The target is a probable Fe(2+)-trafficking protein from Pseudomonadota.

Target sequence: MGRIVNCIKLKRELAGLDNIPYPGLLGERIFNNVSKEAWQEWINIQTRLINENRLNLADQKSREFLKNKMETFLFEDQNIEIDGYTPLSND

Starting nanobody, numbered sequentially along the chain: QVQLVESGGGMVQPGGSLRLSCAASGFTLIADFESWVRRAPGKGPEWVSYILVESGNTIYADSVKGRFTISRDNAKNTLYLQMNSLKPEDTALYYCARISLYRNDDAAYWGQGTQVTVSS

Modelled complex:
Amino acid sequence: MGRIVNCIKLKRELAGLDNIPYPGLLGERIFNNVSKEAWQEWINIQTRLINENRLNLADQKSREFLKNKMETFLFEDQNIEIDGYTPLSND
Amino acid sequence: QVQLVESGGGMVQPGGSLRLSCAASGFTLIADFESWVRRAPGKGPEWVSYILVESGNTIYADSVKGRFTISRDNAKNTLYLQMNSLKPEDTALYYCARISLYRNDDAAYWGQGTQVTVSS
Repeated sequence: MGRIVNCIKLKRELAGLDNIPYPGLLGERIFNNVSKEAWQEWINIQTRLINENRLNLADQKSREFLKNKMETFLFEDQNIEIDGYTPLSND
Repeated sequence: QVQLVESGGGMVQPGGSLRLSCAASGFTLIADFESWVRRAPGKGPEWVSYILVESGNTIYADSVKGRFTISRDNAKNTLYLQMNSLKPEDTALYYCARISLYRNDDAAYWGQGTQVTVSS
């Protein structure tokens, strides 16, 4: 049985990721708060987003679009305030 | 120095098949996505297919679905595109790309391309 996290997306204790998925504070936040199951759901959604929006991932703006969608998917249901940083002008 | 090298292009008749390969030489790149992109005469780049390296999930442009298959040999760090039922509109220079999405470098690396020509 691997490490257990309190998954912010699925709202229960579940198996966590084996490795930090990406450097910096966002990667650490995901590693500590997002389960393997929720991460796999994101990967499936990412596939759909690339296809639906015909994204050319060689383009930096397309990569930014995906990163923003990832953050929304993983953290939106928990209220952005859980990470301690919420843009106040967008309530 | 890293180079991506495409091979397997050529001239075929409509309905024919080709298999493209893309290998890295030098240092091995680690990517989140690998892709085939094509540039037809007088047109800008058009993505053809993606493979998500971690999951193995594949994505295809509507124009090639059911005819083209992307695959990867992880041991050889080599990307393939099997192209069947080729049409004249598939004529293009085909590039492979390796894309880091979640890394700080946020980069895309390209090969120099392999020509596919479909004509009678």

Every structure and outcome here reflects how a prediction model sees the interface, and none is a lab measurement.

The first design makes two substitutions in the nanobody, L52T in CDR2 and N104I in CDR3. The pair is predicted to be harmless, and the starting design remains the reference, the best so far, on which each new design is built. L52 only grazes target I43, Q46 and T47, and threonine makes no lasting contact. N104 skims target P23, whereas isoleucine rests against target Q60 and E64 and makes a backbone hydrogen bond to R63. Binder D106 loses its hydrogen bond and salt bridge to that arginine, so gains and losses may cancel.

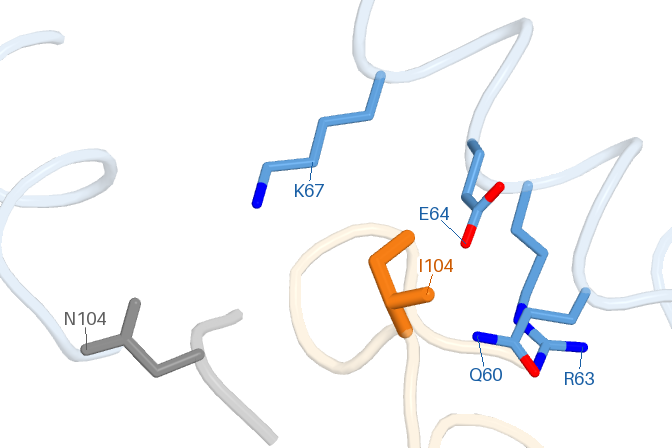
N104I near target Q60, R63, E64 and K67, with the old binder laid onto the new pose, the old side chain gray, the new one orange and target residues blue. In every panel, a dashed line is a polar contact in that particular model; only those that persist from model to model count as bonds in the text.

Combining N57T with I99F gives a poorer predicted binder. In the reference, binder N57 brushes target I43, N44 and T47, while I99 packs against target L57. A phenyl ring may be too bulky there, but the variant cannot be placed reliably, and either substitution could be responsible.

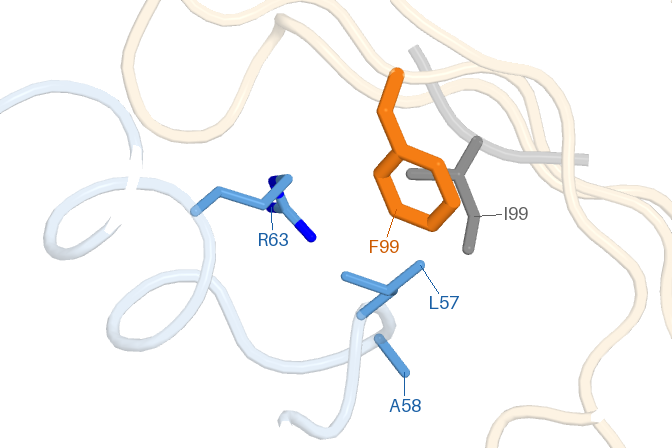
I99F with target L57, A58 and R63.

A107G, in CDR3, leaves predicted binding about the same. Alanine and glycine both sit at the fringe of target R63. Binder Y102 loses its hydrogen bonds to target W42 and Q46, and D106 its salt bridge, suggesting that these are dispensable or offset by new packing on target P21, I43 and N56.

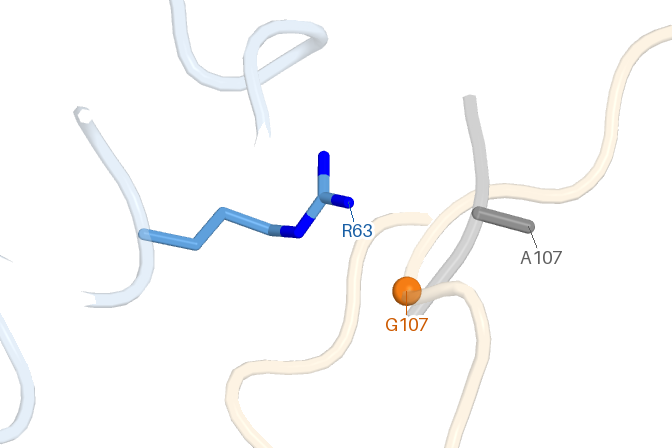
A107G beside target R63.

The design carrying Y50V and D106H underperforms in silico. Binder Y50, in CDR2, lies against target I50 and L57 and hydrogen bonds to the backbone of L55 and L57, while D106 pairs with target R63. Valine lacks tyrosine's reach and hydroxyl, and histidine lacks aspartate's negative charge. The new pose is uncertain, but earlier designs tolerate losing the salt bridge, making Y50V the likelier cause.

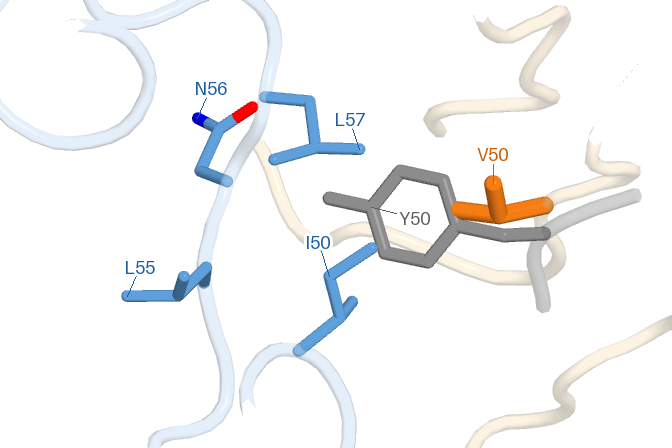
Y50V among target I50, L55, N56 and L57.

Together, L52D and I99V are predicted to diminish binding. Aspartate puts a charge where leucine skirted the target helix around I43, and valine shortens the side chain that meets target L57. Either could weaken nonpolar packing, though there is no dependable pose to check.

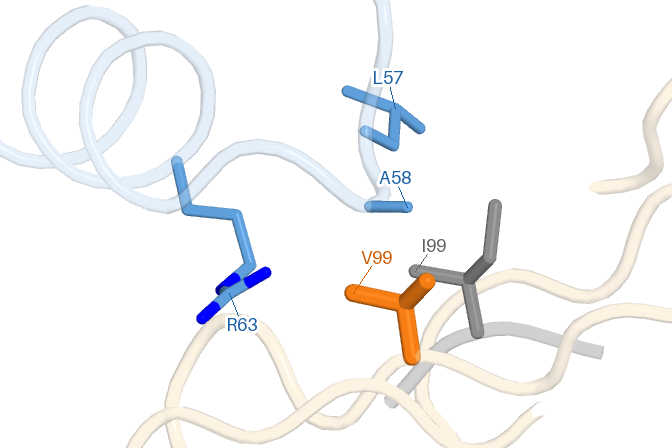
I99V with target L57, A58 and R63.

S100T, in CDR3, is predicted to be harmless. Both small hydroxyl side chains scarcely reach target R63. Binder L101 loses contact with target L66, and Y102 its hydrogen bond to target W42, at no evident cost.

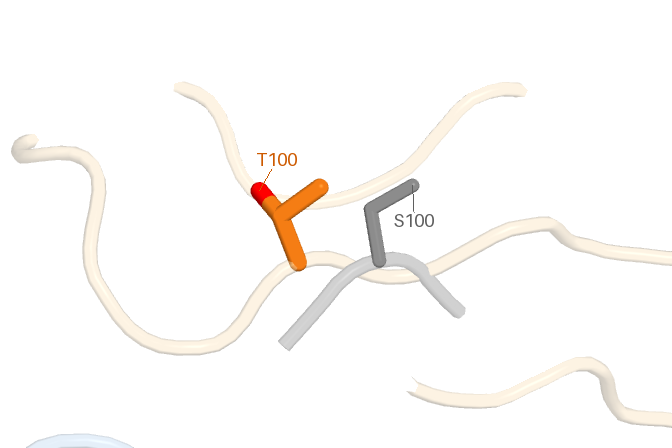
S100T, with no target residue close enough to draw.

With A108R, the design performs on a par with the reference in silico. Arginine keeps alanine's packing on target A58 and adds a hydrogen bond to its backbone. It also brings a positive charge near target R63, which loses its hydrogen bond to the backbone of binder D106, so the benefit may be offset.

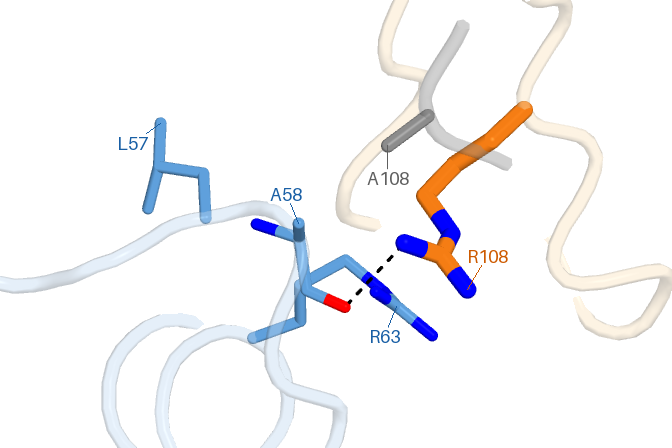
A108R near target L57, A58 and R63.

L52Y, I59T and I99Q make a far poorer predicted binder. Binder I59, in CDR2, normally lies along target T47, I50 and N51, and I99 against target L57. Both become polar, while the lightly engaged L52 grows into a ring. Lost hydrophobic contact is a plausible cause, although the model settles on no clear arrangement.

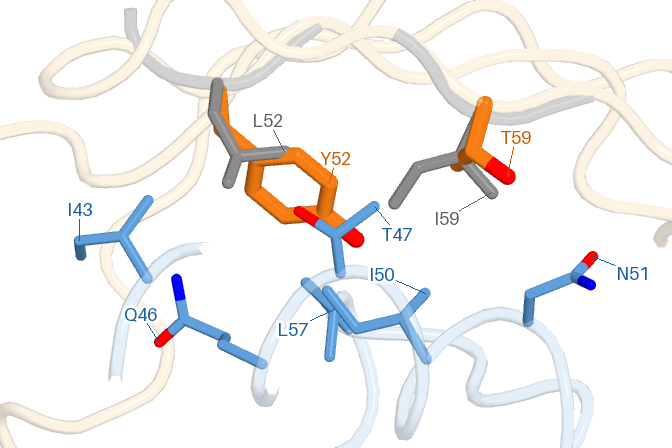
L52Y and I59T laid onto the earlier design's pose, with target I43, Q46, T47, I50, N51 and L57.

The CDR3 combination I99F, S100F and A107Y is predicted to be harmful. Aromatic rings replace the isoleucine on target L57 and two small residues at the edge of target R63. They may crowd the interface or reshape the loop, but their contacts cannot be assigned with confidence.

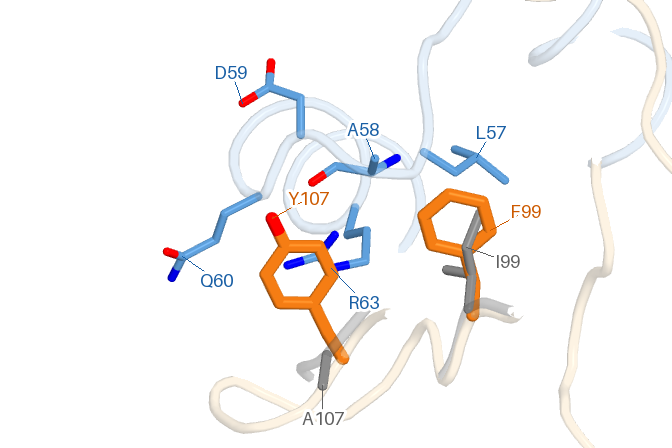
I99F and A107Y laid onto the earlier design's pose, with target L57, A58, D59, Q60 and R63.

A design with I59V, I99N and A108L underperforms by a wide margin in silico. It trims the side chain on the target helix at I50, turns the partner of target L57 polar and enlarges the one on target A58. No trustworthy pose emerges. Every design so far that replaces I99 fares worse, which suggests isoleucine fits well, though it is never changed alone.

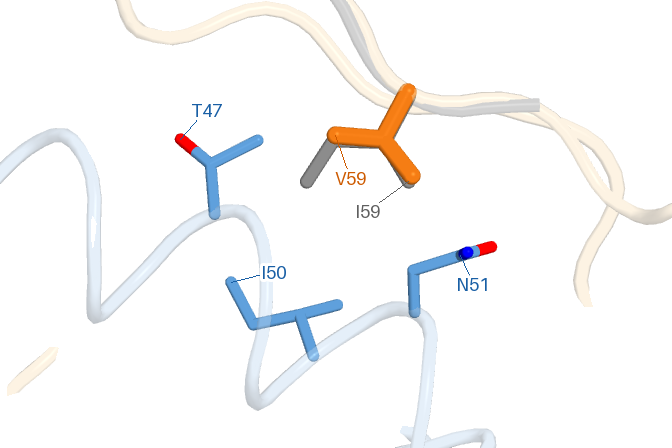
I59V laid onto the earlier design's pose, with target T47, I50 and N51.

L101M, in CDR3, is predicted to boost binding, and this design becomes the reference. Methionine meets the same target residues as leucine, R63 and L66, but its flexible, unbranched chain may settle between them more easily. New contacts also appear in CDR1, where binder L29 reaches target Y22 and I30 reaches target L17 and P21.

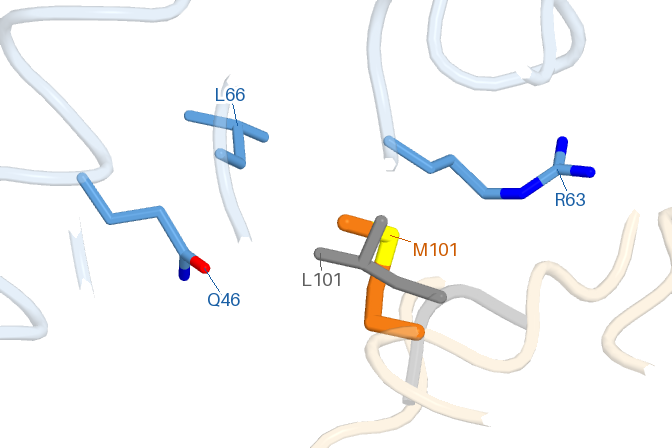
L101M with target Q46, R63 and L66.

On that background, L52P, M101V and N104S are predicted to be very harmful. In the new reference, L52 packs against target I43, which proline only grazes. Valine still touches target R63 and L66, and serine gives up a marginal contact with target K67. Binder N57 also loses a hydrogen bond to target T47, and W110 its contact with target A58. Proline may distort CDR2, but its effect cannot be separated from the others.

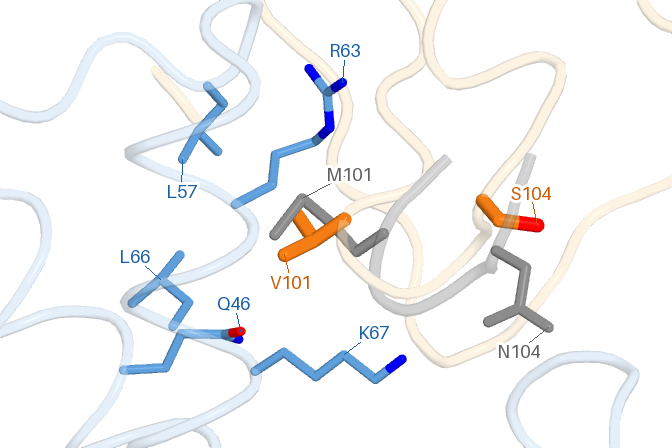
M101V and N104S with target Q46, L57, R63, L66 and K67.

R103M alone yields a much poorer predicted binder. This CDR3 arginine lies against target Y22 and P23, whereas methionine finds no stable partner. The CDR1 contacts with target L17, P21 and Y22 vanish too. Arginine's long chain and flat, charged tip suit aromatic and proline rings, and may hold this target loop where CDR1 can reach it.

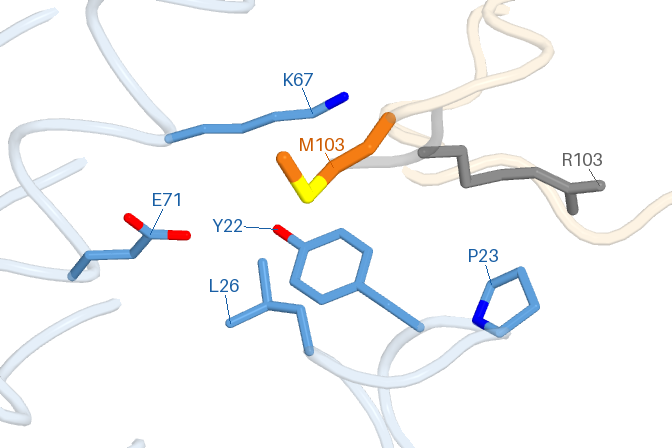
R103M with target Y22, P23, L26, K67 and E71.

The CDR1 pair L29S and I30L outperforms the reference in silico and is carried forward with M101. Previously, L29 leaned on target Y22, and I30 on target L17 and P21. Now S29 and the backbone of L30 both hydrogen bond to the backbone of target P21, while binder A31 takes up packing on Y22. A loop's exposed backbone offers polar partners, which may explain the gain, though neither substitution is tested alone.

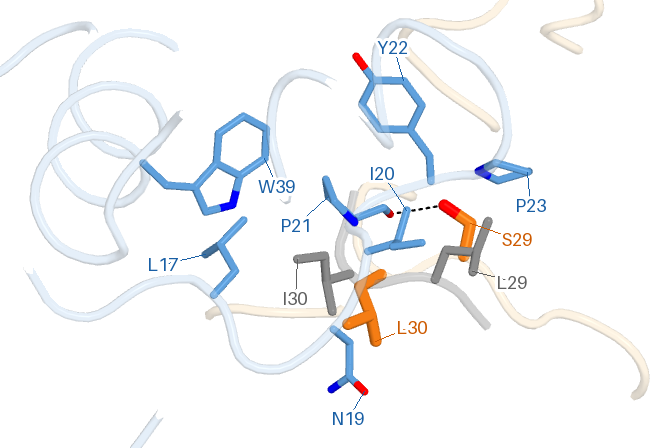
L29S and I30L with target L17, N19, I20, P21, Y22, P23 and W39.

Y102D with A107Q is predicted to diminish binding sharply. Binder Y102 nestles among target Y22, W42, Q46, L66, K67 and M70, hydrogen bonding to W42 and Q46. Aspartate touches only target P23, and the backbone bonds from binder L30 and A31 to target P21 disappear. Glutamine, like alanine, hardly engages target R63, so the likelier cause is a small charged residue replacing a ring in a largely nonpolar pocket.

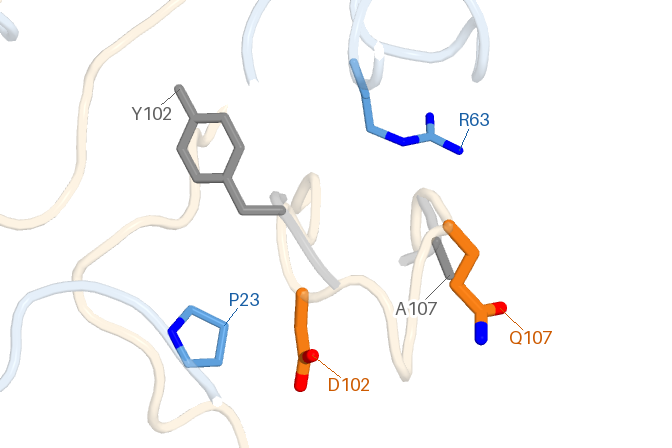
Y102D and A107Q with target P23 and R63, the old binder laid onto the new pose.

A31T, S100N and A108V produce a far better predicted binder, which becomes the reference. Like alanine, T31 hydrogen bonds to the backbone of target P21 and contacts Y22, but it also packs against P21. N100 stays peripheral to target R63, and V108 stays on target A58. Elsewhere, binder W47 gains a hydrogen bond to the backbone of target L55, E54 meets target I43 and M101 meets target L57, while L30 loses its bond to target P21 and Y102 its bonds to target W42 and Q46. Slightly larger side chains at 31 and 108 may fit more snugly, but no single substitution can take the credit.

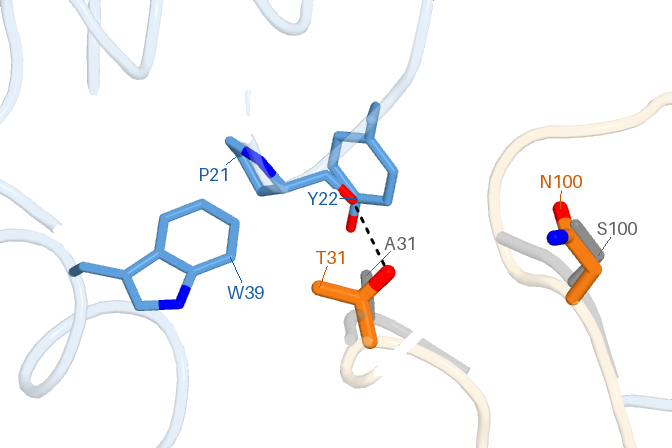
A31T and S100N with target P21, Y22 and W39.

That design is the best overall and far outperforms the start in silico, carrying L29S, I30L, A31T, S100N, L101M and A108V.

Final sequence: QVQLVESGGGMVQPGGSLRLSCAASGFTSLTDFESWVRRAPGKGPEWVSYILVESGNTIYADSVKGRFTISRDNAKNTLYLQMNSLKPEDTALYYCARINMYRNDDAVYWGQGTQVTVSS

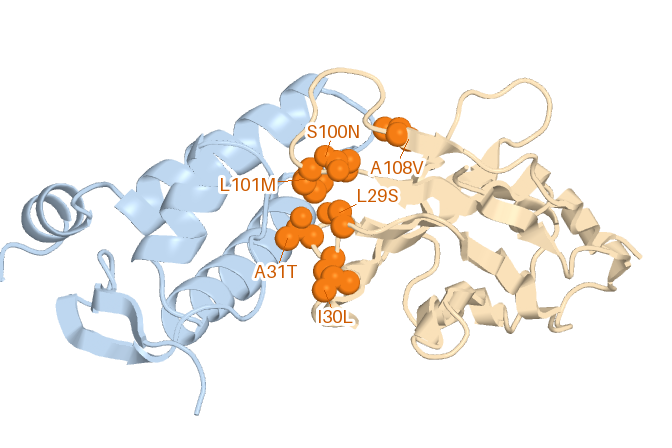
The whole final complex, with the target pale blue, the binder pale orange and side chains that differ from the start as orange spheres.

The predictions favor a binder that covers the target's hydrophobic patch at I50 and L57 with aromatic F33 and Y50 and aliphatic I59 and I99, joined by a flexible methionine at 101 and a compact valine at 108. Around this core, binder Y50 and W47 hydrogen bond to the target's backbone, and D62 pairs with target R54. At the target's P21 to P23 loop, the favored binder has tyrosine at 102, arginine at 103 and small hydroxyl residues at 29 and 31.

The clearest change to avoid is R103M. Designs that replace Y50, I99 or Y102, or put proline or aspartate at 52, also fare worse, though always alongside other substitutions. Binder positions 100 and 107 tolerate modest changes, and preserving the packing appears to matter more to predicted binding than keeping every hydrogen bond or salt bridge.